The binder, an antibody Fv, covers a largely helical patch of an IS110 family transposase from Deinococcus, along with a neighbouring loop and strand. This surface offers tryptophan and histidine rings, polar side chains and accessible backbone groups.

Target sequence: MLTLGIDIGKRELYVCLQESLEGNRRIVAQRGPISNNAAGLRKLTDWVGKFTGHQPVQVVMEATNVYWENAAWHFHQLNWSVSVVNPAQVKYFARSVLRRGKTDAMDAEIIASFGSVMALRGCLKRLG

Starting design: VH: EVQLVESGGGLVQPGGSLRLSCAASGFTSSNGGMHWVRQAPGKGLEWVASIITGYGSTSYADSVKGRFTISADTSKNTAYLQMNSLRAEDTAVYYCARSAFVIVGGEVHVVTFAYWGQGTLVTVSS VL: DIQMTQSPSSLSASVGDRVTITCRASQSVFSPFAWYQQKPGKAPKLLIYSEFLLLSGVPSRFSGSRSGTDFTLTISSLQPEDFATYYCQQQYSGIATFGQGTKVEIK

The predicted pose of the binder on its target:
């Protein structure tokens, strides 16, 4: 399973692509800064494609402000799964793994790790 | 309260032009999908054009490509449909619609036509 | 582009009947799928999004399902206010496609 964690800023985004296999997670690649606009999102898609080929990627972002919406539209139009998560839950998760320091690259990594954990446990579920 | 109000419909001759407007109110997001969907008298729904405001993506039905242009003015919360080279088969009620995001268990669902206006009639006739 | 073939084009039913409407997509894709209700002289309104999720306020007698390229709207016990025309709709790669509509009339 491949998860793309995105740290979404007003103007820039940082990303971490992670693979989860048999309960093990590893960082496949990281990148940033990337512009938070259509051109930057196209570059991001092309970059992810270098690692994924035809495999589906789960996109995970924090639901902070409206800055995630451009990315949500972009990946939705590509028919990729998009999830937004509560920033407080990500912050609590970061503390539980004893993270030291805080950079945009570290935030993207934590968001990807959180998304992978939540998907494995079925906590990212559809409600009707 | 959220609202979409179409205007600019009317009678026009074949080959003529018309500009439709859709004024949106009560929405807090600038990154909305705005759409035009038409319905000819006694017929079904036909999607015409879409714009994702903020992101800037546009798309068109094959039946209107090259003749119709969708645009938006985010400062006025208004989408537009410029219709050129009109034909009799373009006669329809034109609805404005807006997308919404719905988050369920963390998953983002796009509802393409979550909100609809009342419609405005366009008649293309000699 | 995806073509949507909706059936039947019309049906007559009595209050209390179970009603089933089917929409067939020309391709098997995982993308947004929705059902709309339209009454004469009114704009359509959304009933179901993402194949089976009911919009808040829509009665639970409405349900949606999918089997391969076949999408189904079911009304478990038809009510007087359900006489309307129903449309399926799918969006893929920025292109939206509606089915032809199904008119549900009182018997």
């Amino acid at each position: 399973m491949l998860t793309l964690g995105i740290d979404i800023g007003k103007r820039e985004l940082y990303v971490c692509l992670q693979e989860s296999l048999e309960g093990n997670r590893r960082i496949v690649a990281q990148r940033g800064p990337i512009s938070n606009n259509a051109a930057g999102l196209r570059k991001l898609t092309d970059w992810v494609g270098k690692f994924t080929g035809h495999q589906p990627v789960q996109v995970v972002m924090e639901a902070t402000n409206v800055y995630w919406e451009n990315a949500a539209w972009h990946f939705h139009q590509l028919n990729w799964s998009v999830s937004v998560v509560n920033p407080a839950q990500v912050k609590y998760f970061a503390r539980s793994v004893l993270r030291r320091g805080k950079t945009d690259a570290m935030d993207a990594e934590i968001i990807a790790s959180f998304g992978s954990v939540m998907a494995l446990r079925g906590c990212l579920k559809r409600l009707g | 309260e959220v609202q979409l109000v179409e205007s600019g419909g009317g009678l026009v001759q074949p080959g003529g032009s018309l500009r439709l407007s859709c004024a949106a109110s009560g929405f807090t997001s600038s990154n909305g999908g705005m759409h035009w969907v038409r319905q000819a008298p006694g017929k079904g729904l036909e999607w015409v054009a879409s714009i994702i405001t903020g992101y800037g993506s546009t798309s068109y039905a094959d039946s209107v490509k090259g003749r119709f242009t969708i645009s938006a003015d985010t400062s006025k919360n208004t989408a537009y449909l410029q219709m050129n080279s009109l034909r009799a088969e373009d006669t329809a009620v034109y609805y404005c619609a807006r997308s919404a995001f719905v988050i369920v268990g963390g998953e983002v669902h796009v509802v393409t036509f979550a909100y609809w206006g009342q419609g405005t009639l366009v008649t293309v006739s000699s | 582009d995806i073509q949507m073939t909706q059936s039947p084009s019309s049906l007559s039913a009595s209050v209390g009947d179970r009603v089933t409407i089917t929409c067939r997509a020309s391709q098997s894709v995982f993308s947004p799928f929705a059902w709309y209700q339209q009454k004469p002289g009114k704009a359509p309104k959304l009933l179901i999004y993402s194949e089976f999720l009911l919009l808040s306020g829509v009665p639970s007698r409405f349900s949606g399902s999918r089997s391969g390229t076949d999408f189904t709207l079911t009304i478990s016990s038809l009510q007087p206010e359900d006489f309307a025309t129903y449309y399926c709709q799918q969006q893929y790669s920025g292109i939206a496609t509606f089915g032809q509509g199904t008119k549900v009339e009182i018997k």

Binder residues are marked heavy or light, and each chain is numbered sequentially rather than by an antibody scheme. At the start, heavy CDR-H3 lies across target Trp68 and Trp73 and forms backbone hydrogen bonds with target Val82 and Val84. Each variant is made from the template, the best design so far. All structures and outcomes here are computed, not measured, and real binding may differ.

## Variant 1: heavy G105Q

Heavy Gly105, in CDR-H3, grazes target Cys123 and Leu124. What does glutamine do here?

Result: The mutation is predicted to be tolerated but is not kept. Gln105 adds only a faint contact with target Lys125. Elsewhere, heavy Asn31 loses two hydrogen bonds and light Phe52 leaves target Arg126, at no evident cost.

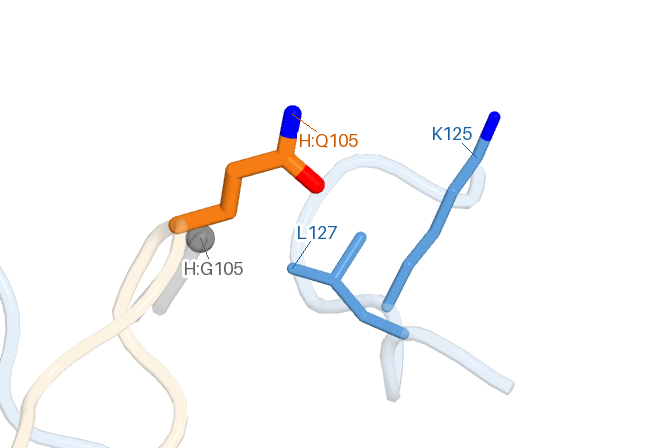
Heavy G105Q beside target Lys125 and Leu127, with the old side chain gray, the new one orange and target residues blue. Only one of the repeated predictions is pictured each time, with dashes for its possible hydrogen bonds; the description keeps to bonds found in a majority of the models.

## Variant 2: heavy F101D

Heavy Phe101, in CDR-H3, rests against target Trp68, Glu69, Ala72 and Trp73. How does aspartate fare in its place?

Result: Predicted binding is far weaker, and the template stands. The variant cannot be placed reliably on the target, so its contacts are unknown. A negative charge is probably costly to bury among tryptophans and beside a glutamate.

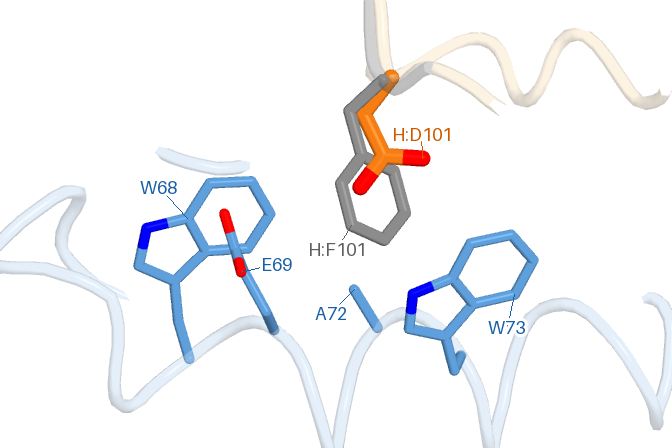
Heavy F101D, laid onto the template's pose, with target Trp68, Glu69, Ala72 and Trp73.

## Variant 3: heavy G105F

Heavy Gly105 has only glancing contact with target Cys123 and Leu124. What follows from phenylalanine here?

Result: The variant ranks about level, so glycine stays. The ring meets target Leu127, but heavy Ile103 loses target Trp68 and heavy Asn31 loses its backbone hydrogen bond to target Trp73. Gain and losses may cancel.

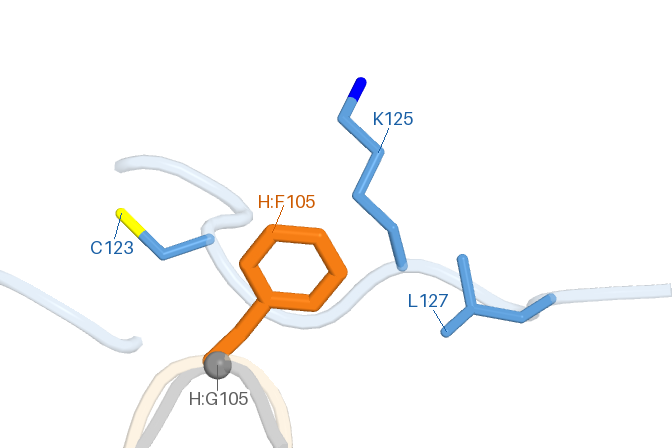
Heavy G105F with target Cys123, Lys125 and Leu127.

## Variant 4: heavy F101L

The ring of heavy Phe101 contacts target Trp68, Glu69, Ala72 and Trp73. How does leucine compare?

Result: This variant outperforms the template in silico and replaces it. Leu101 touches the same four residues, although heavy Ser99 and Val108 shed some packing. The contacts do not explain the gain; perhaps a smaller hydrophobic group fits the helix more comfortably.

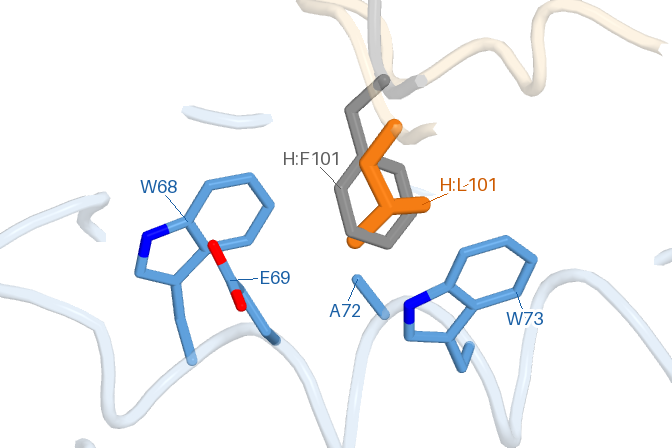
Heavy F101L with target Trp68, Glu69, Ala72 and Trp73.

## Variant 5: heavy V108I

Heavy Val108, in CDR-H3, now sits against target Ala72 and Val82, pairing with the latter's backbone. What does isoleucine's extra carbon do?

Result: The mutation is predicted to be damaging and is dropped. Ile108 keeps those contacts and adds target Trp68 and Val84, while heavy Leu101 loses Trp68. The added bulk may crowd its neighbour.

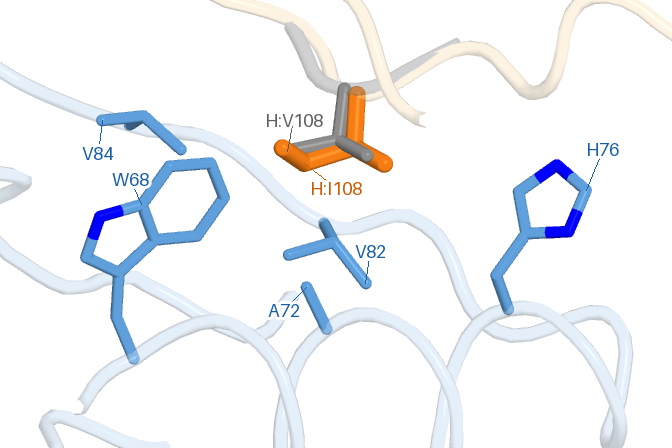
Heavy V108I with target Trp68, Ala72, His76, Val82 and Val84.

## Variant 6: light F30L

Light Phe30, in CDR-L1, brushes target Asn79. Does leucine change anything?

Result: Predicted binding is essentially unchanged, and phenylalanine remains. Leu30 is just as loosely engaged, suggesting that the ring contributes little here.

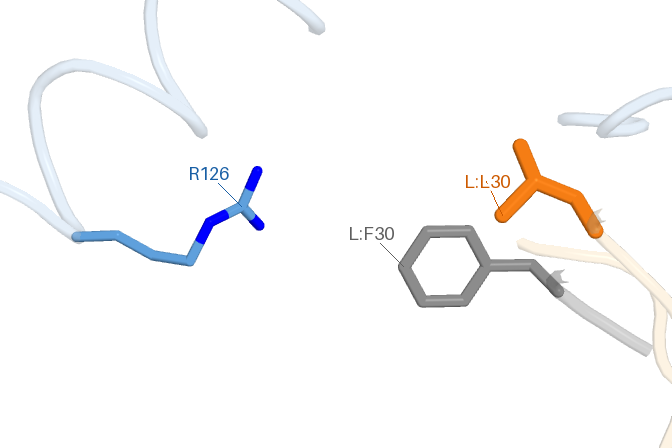
Light F30L with target Arg126.

## Variant 7: heavy Y55W

Heavy Tyr55, in CDR-H2, lies against target Ala38, Leu41, Asn70 and His74, and hydrogen-bonds to the histidine. How does tryptophan fare?

Result: The two rank about equally, leaving the template as it is. Trp55 gives up target His74 and reaches Asn36, Asn37 and Ala71. Light Gln91 gains a backbone hydrogen bond to target Asn79, while heavy Leu101 loses target Trp68. These exchanges appear to balance.

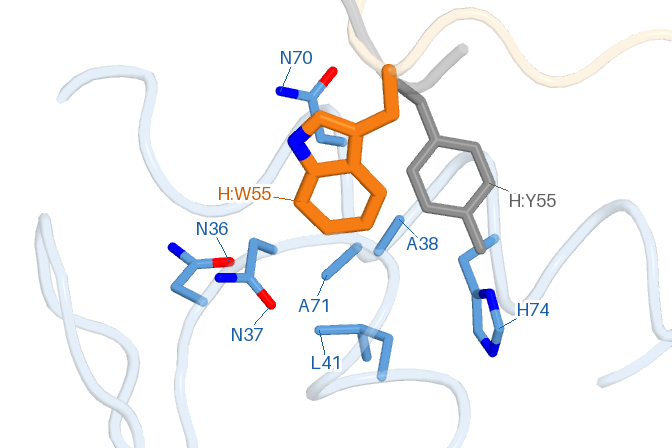
Heavy Y55W with target Asn36, Asn37, Ala38, Leu41, Asn70, Ala71 and His74.

## Variant 8: heavy Y55L

Heavy Tyr55 spans target Ala38, Leu41, Asn70 and its hydrogen-bond partner His74. What happens with leucine?

Result: The variant ranks higher and becomes the template. Leu55 retains target Ala38, Asn70 and His74, forfeits Leu41 and the hydrogen bond, and gains Trp73. Compact nonpolar packing against that tryptophan seems to outweigh the losses.

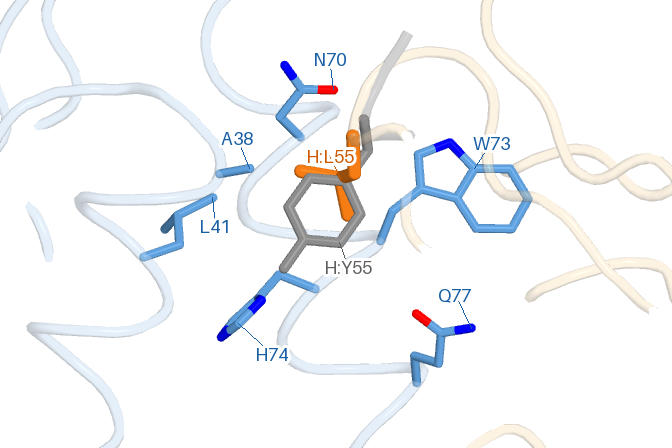
Heavy Y55L with target Ala38, Leu41, Asn70, Trp73, His74 and Gln77.

## Variant 9: light F30L

Light Phe30 still only skims target Asn79. How does leucine behave in the updated template?

Result: Again the mutation is predicted to be tolerated and is not adopted. Leu30 hardly reaches target Asn79, consistent with a peripheral position.

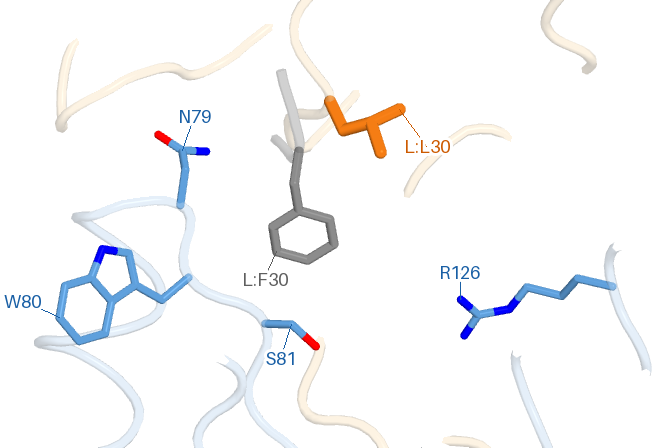
Light F30L with target Asn79, Trp80, Ser81 and Arg126.

## Variant 10: light S31G

Light Ser31, in CDR-L1, makes marginal contact with target Asn79. What does removing its side chain do?

Result: The variant is inferior by the score, so serine stays. Gly31 has the same marginal contact, which leaves the drop unexplained. Glycine may make the loop too flexible.

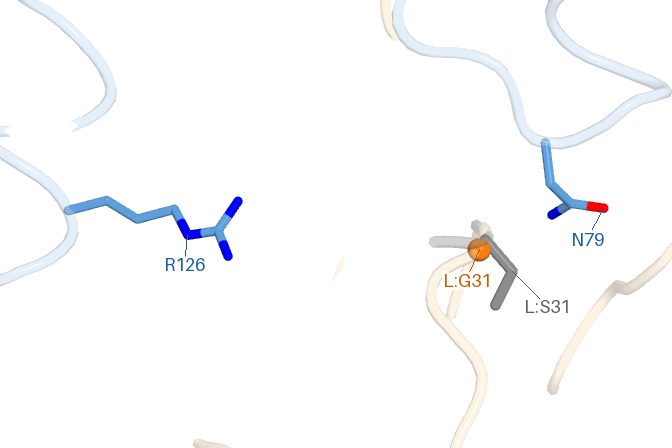
Light S31G with target Asn79 and Arg126.

## Variant 11: heavy S57N

Heavy Ser57, in CDR-H2, hydrogen-bonds to target Gln77. How does asparagine compare?

Result: It performs on a par in silico and is not carried forward. Asn57 loses the bond and merely grazes target Ala38 and Gln77, so that bond probably matters little.

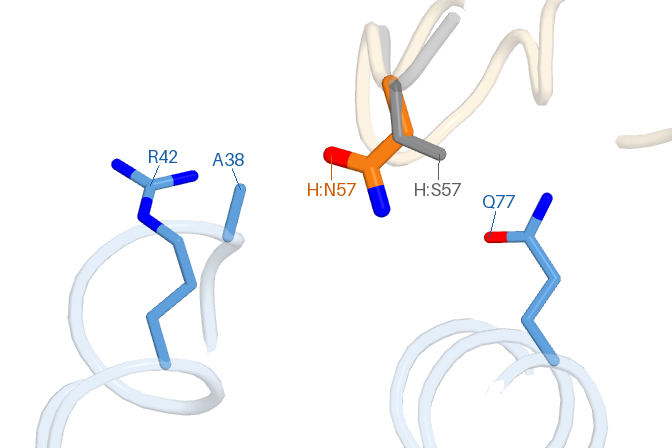
Heavy S57N with target Ala38, Arg42 and Gln77.

## Variant 12: heavy L55Q

Heavy Leu55 nestles among target Ala38, Asn70, Trp73 and His74. What is the effect of glutamine?

Result: The variant underperforms in silico, and leucine is retained. Gln55 touches target Asn70 and His74 and hydrogen-bonds to the Asn70 backbone, but loses Ala38 and Trp73. The bond from heavy Ser57 to target Gln77 also disappears. The new polar contact apparently cannot replace the nonpolar packing.

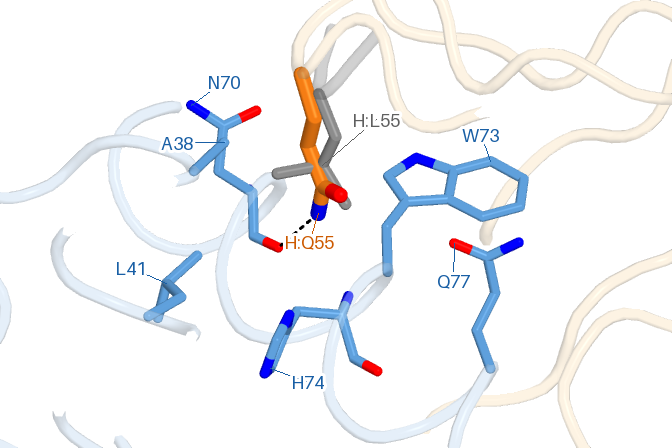
Heavy L55Q with target Ala38, Leu41, Asn70, Trp73, His74 and Gln77.

## Variant 13: light A96Y

Light Ala96, in CDR-L3, has no consistent contact with the target. What does tyrosine do there?

Result: Predicted binding is stronger, and the mutation joins the template. Tyr96 hydrogen-bonds to target Gln77, while heavy Ser57 loses its bond to that residue. Light Gln91 now packs against the same glutamine, and light Ser93 pairs with its backbone. The longer side chain likely helps anchor CDR-L3.

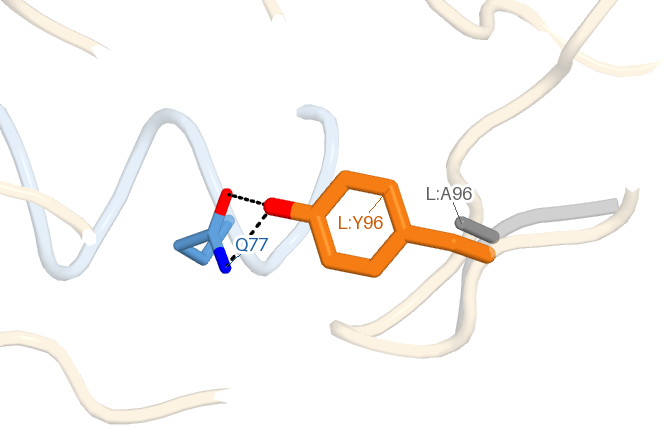
Light A96Y with target Gln77.

## Variant 14: heavy G32I

Heavy Gly32, in CDR-H1, lies at the fringe of target Trp73. How does isoleucine fare?

Result: The ranking hardly moves, and glycine stays. Ile32 remains at the fringe. Heavy Asn31 gains packing with target Glu69 and hydrogen bonds to target Trp73, and it is unclear why these bring no benefit.

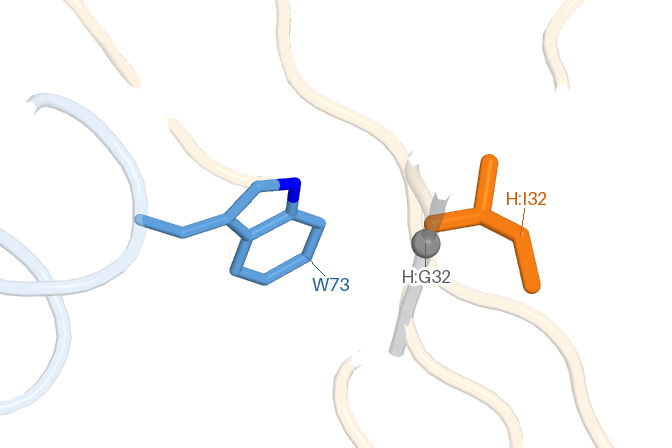
Heavy G32I with target Trp73.

## What the target favors

The best design combines heavy Y55L/F101L with light A96Y. It ranks far higher than the start, and its interface is predicted with confidence.

Final design: VH: EVQLVESGGGLVQPGGSLRLSCAASGFTSSNGGMHWVRQAPGKGLEWVASIITGLGSTSYADSVKGRFTISADTSKNTAYLQMNSLRAEDTAVYYCARSALVIVGGEVHVVTFAYWGQGTLVTVSS VL: DIQMTQSPSSLSASVGDRVTITCRASQSVFSPFAWYQQKPGKAPKLLIYSEFLLLSGVPSRFSGSRSGTDFTLTISSLQPEDFATYYCQQQYSGIYTFGQGTKVEIK

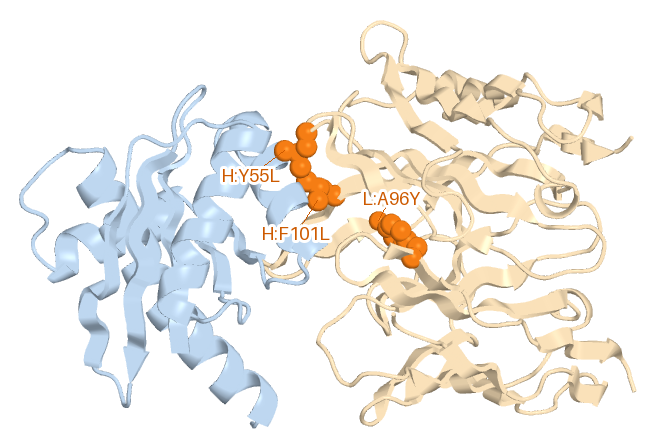
The final complex, with the target pale blue, the binder pale orange and side chains that differ from the start as orange spheres.

The predictions favor compact hydrophobic side chains against the target's tryptophans: leucine at heavy 101 for Trp68 and Trp73, and at heavy 55 for Trp73 and nearby His74. Heavy Ile52, Ile103 and Val110 extend this packing, though none is varied here. Heavy Gly106 and Val108 pair with the target strand through backbone hydrogen bonds. At the polar edge, tyrosine is favored at light 96, within a CDR-L3 hydrogen-bond network around target Gln77 and Asn79.

The predictions argue against aspartate at heavy 101, glutamine at heavy 55, the bulkier isoleucine at heavy 108 and glycine at light 31. The mutations tried at heavy 32, 57 and 105 and light 30 make little difference, and extra contacts alone do not ensure stronger predicted binding.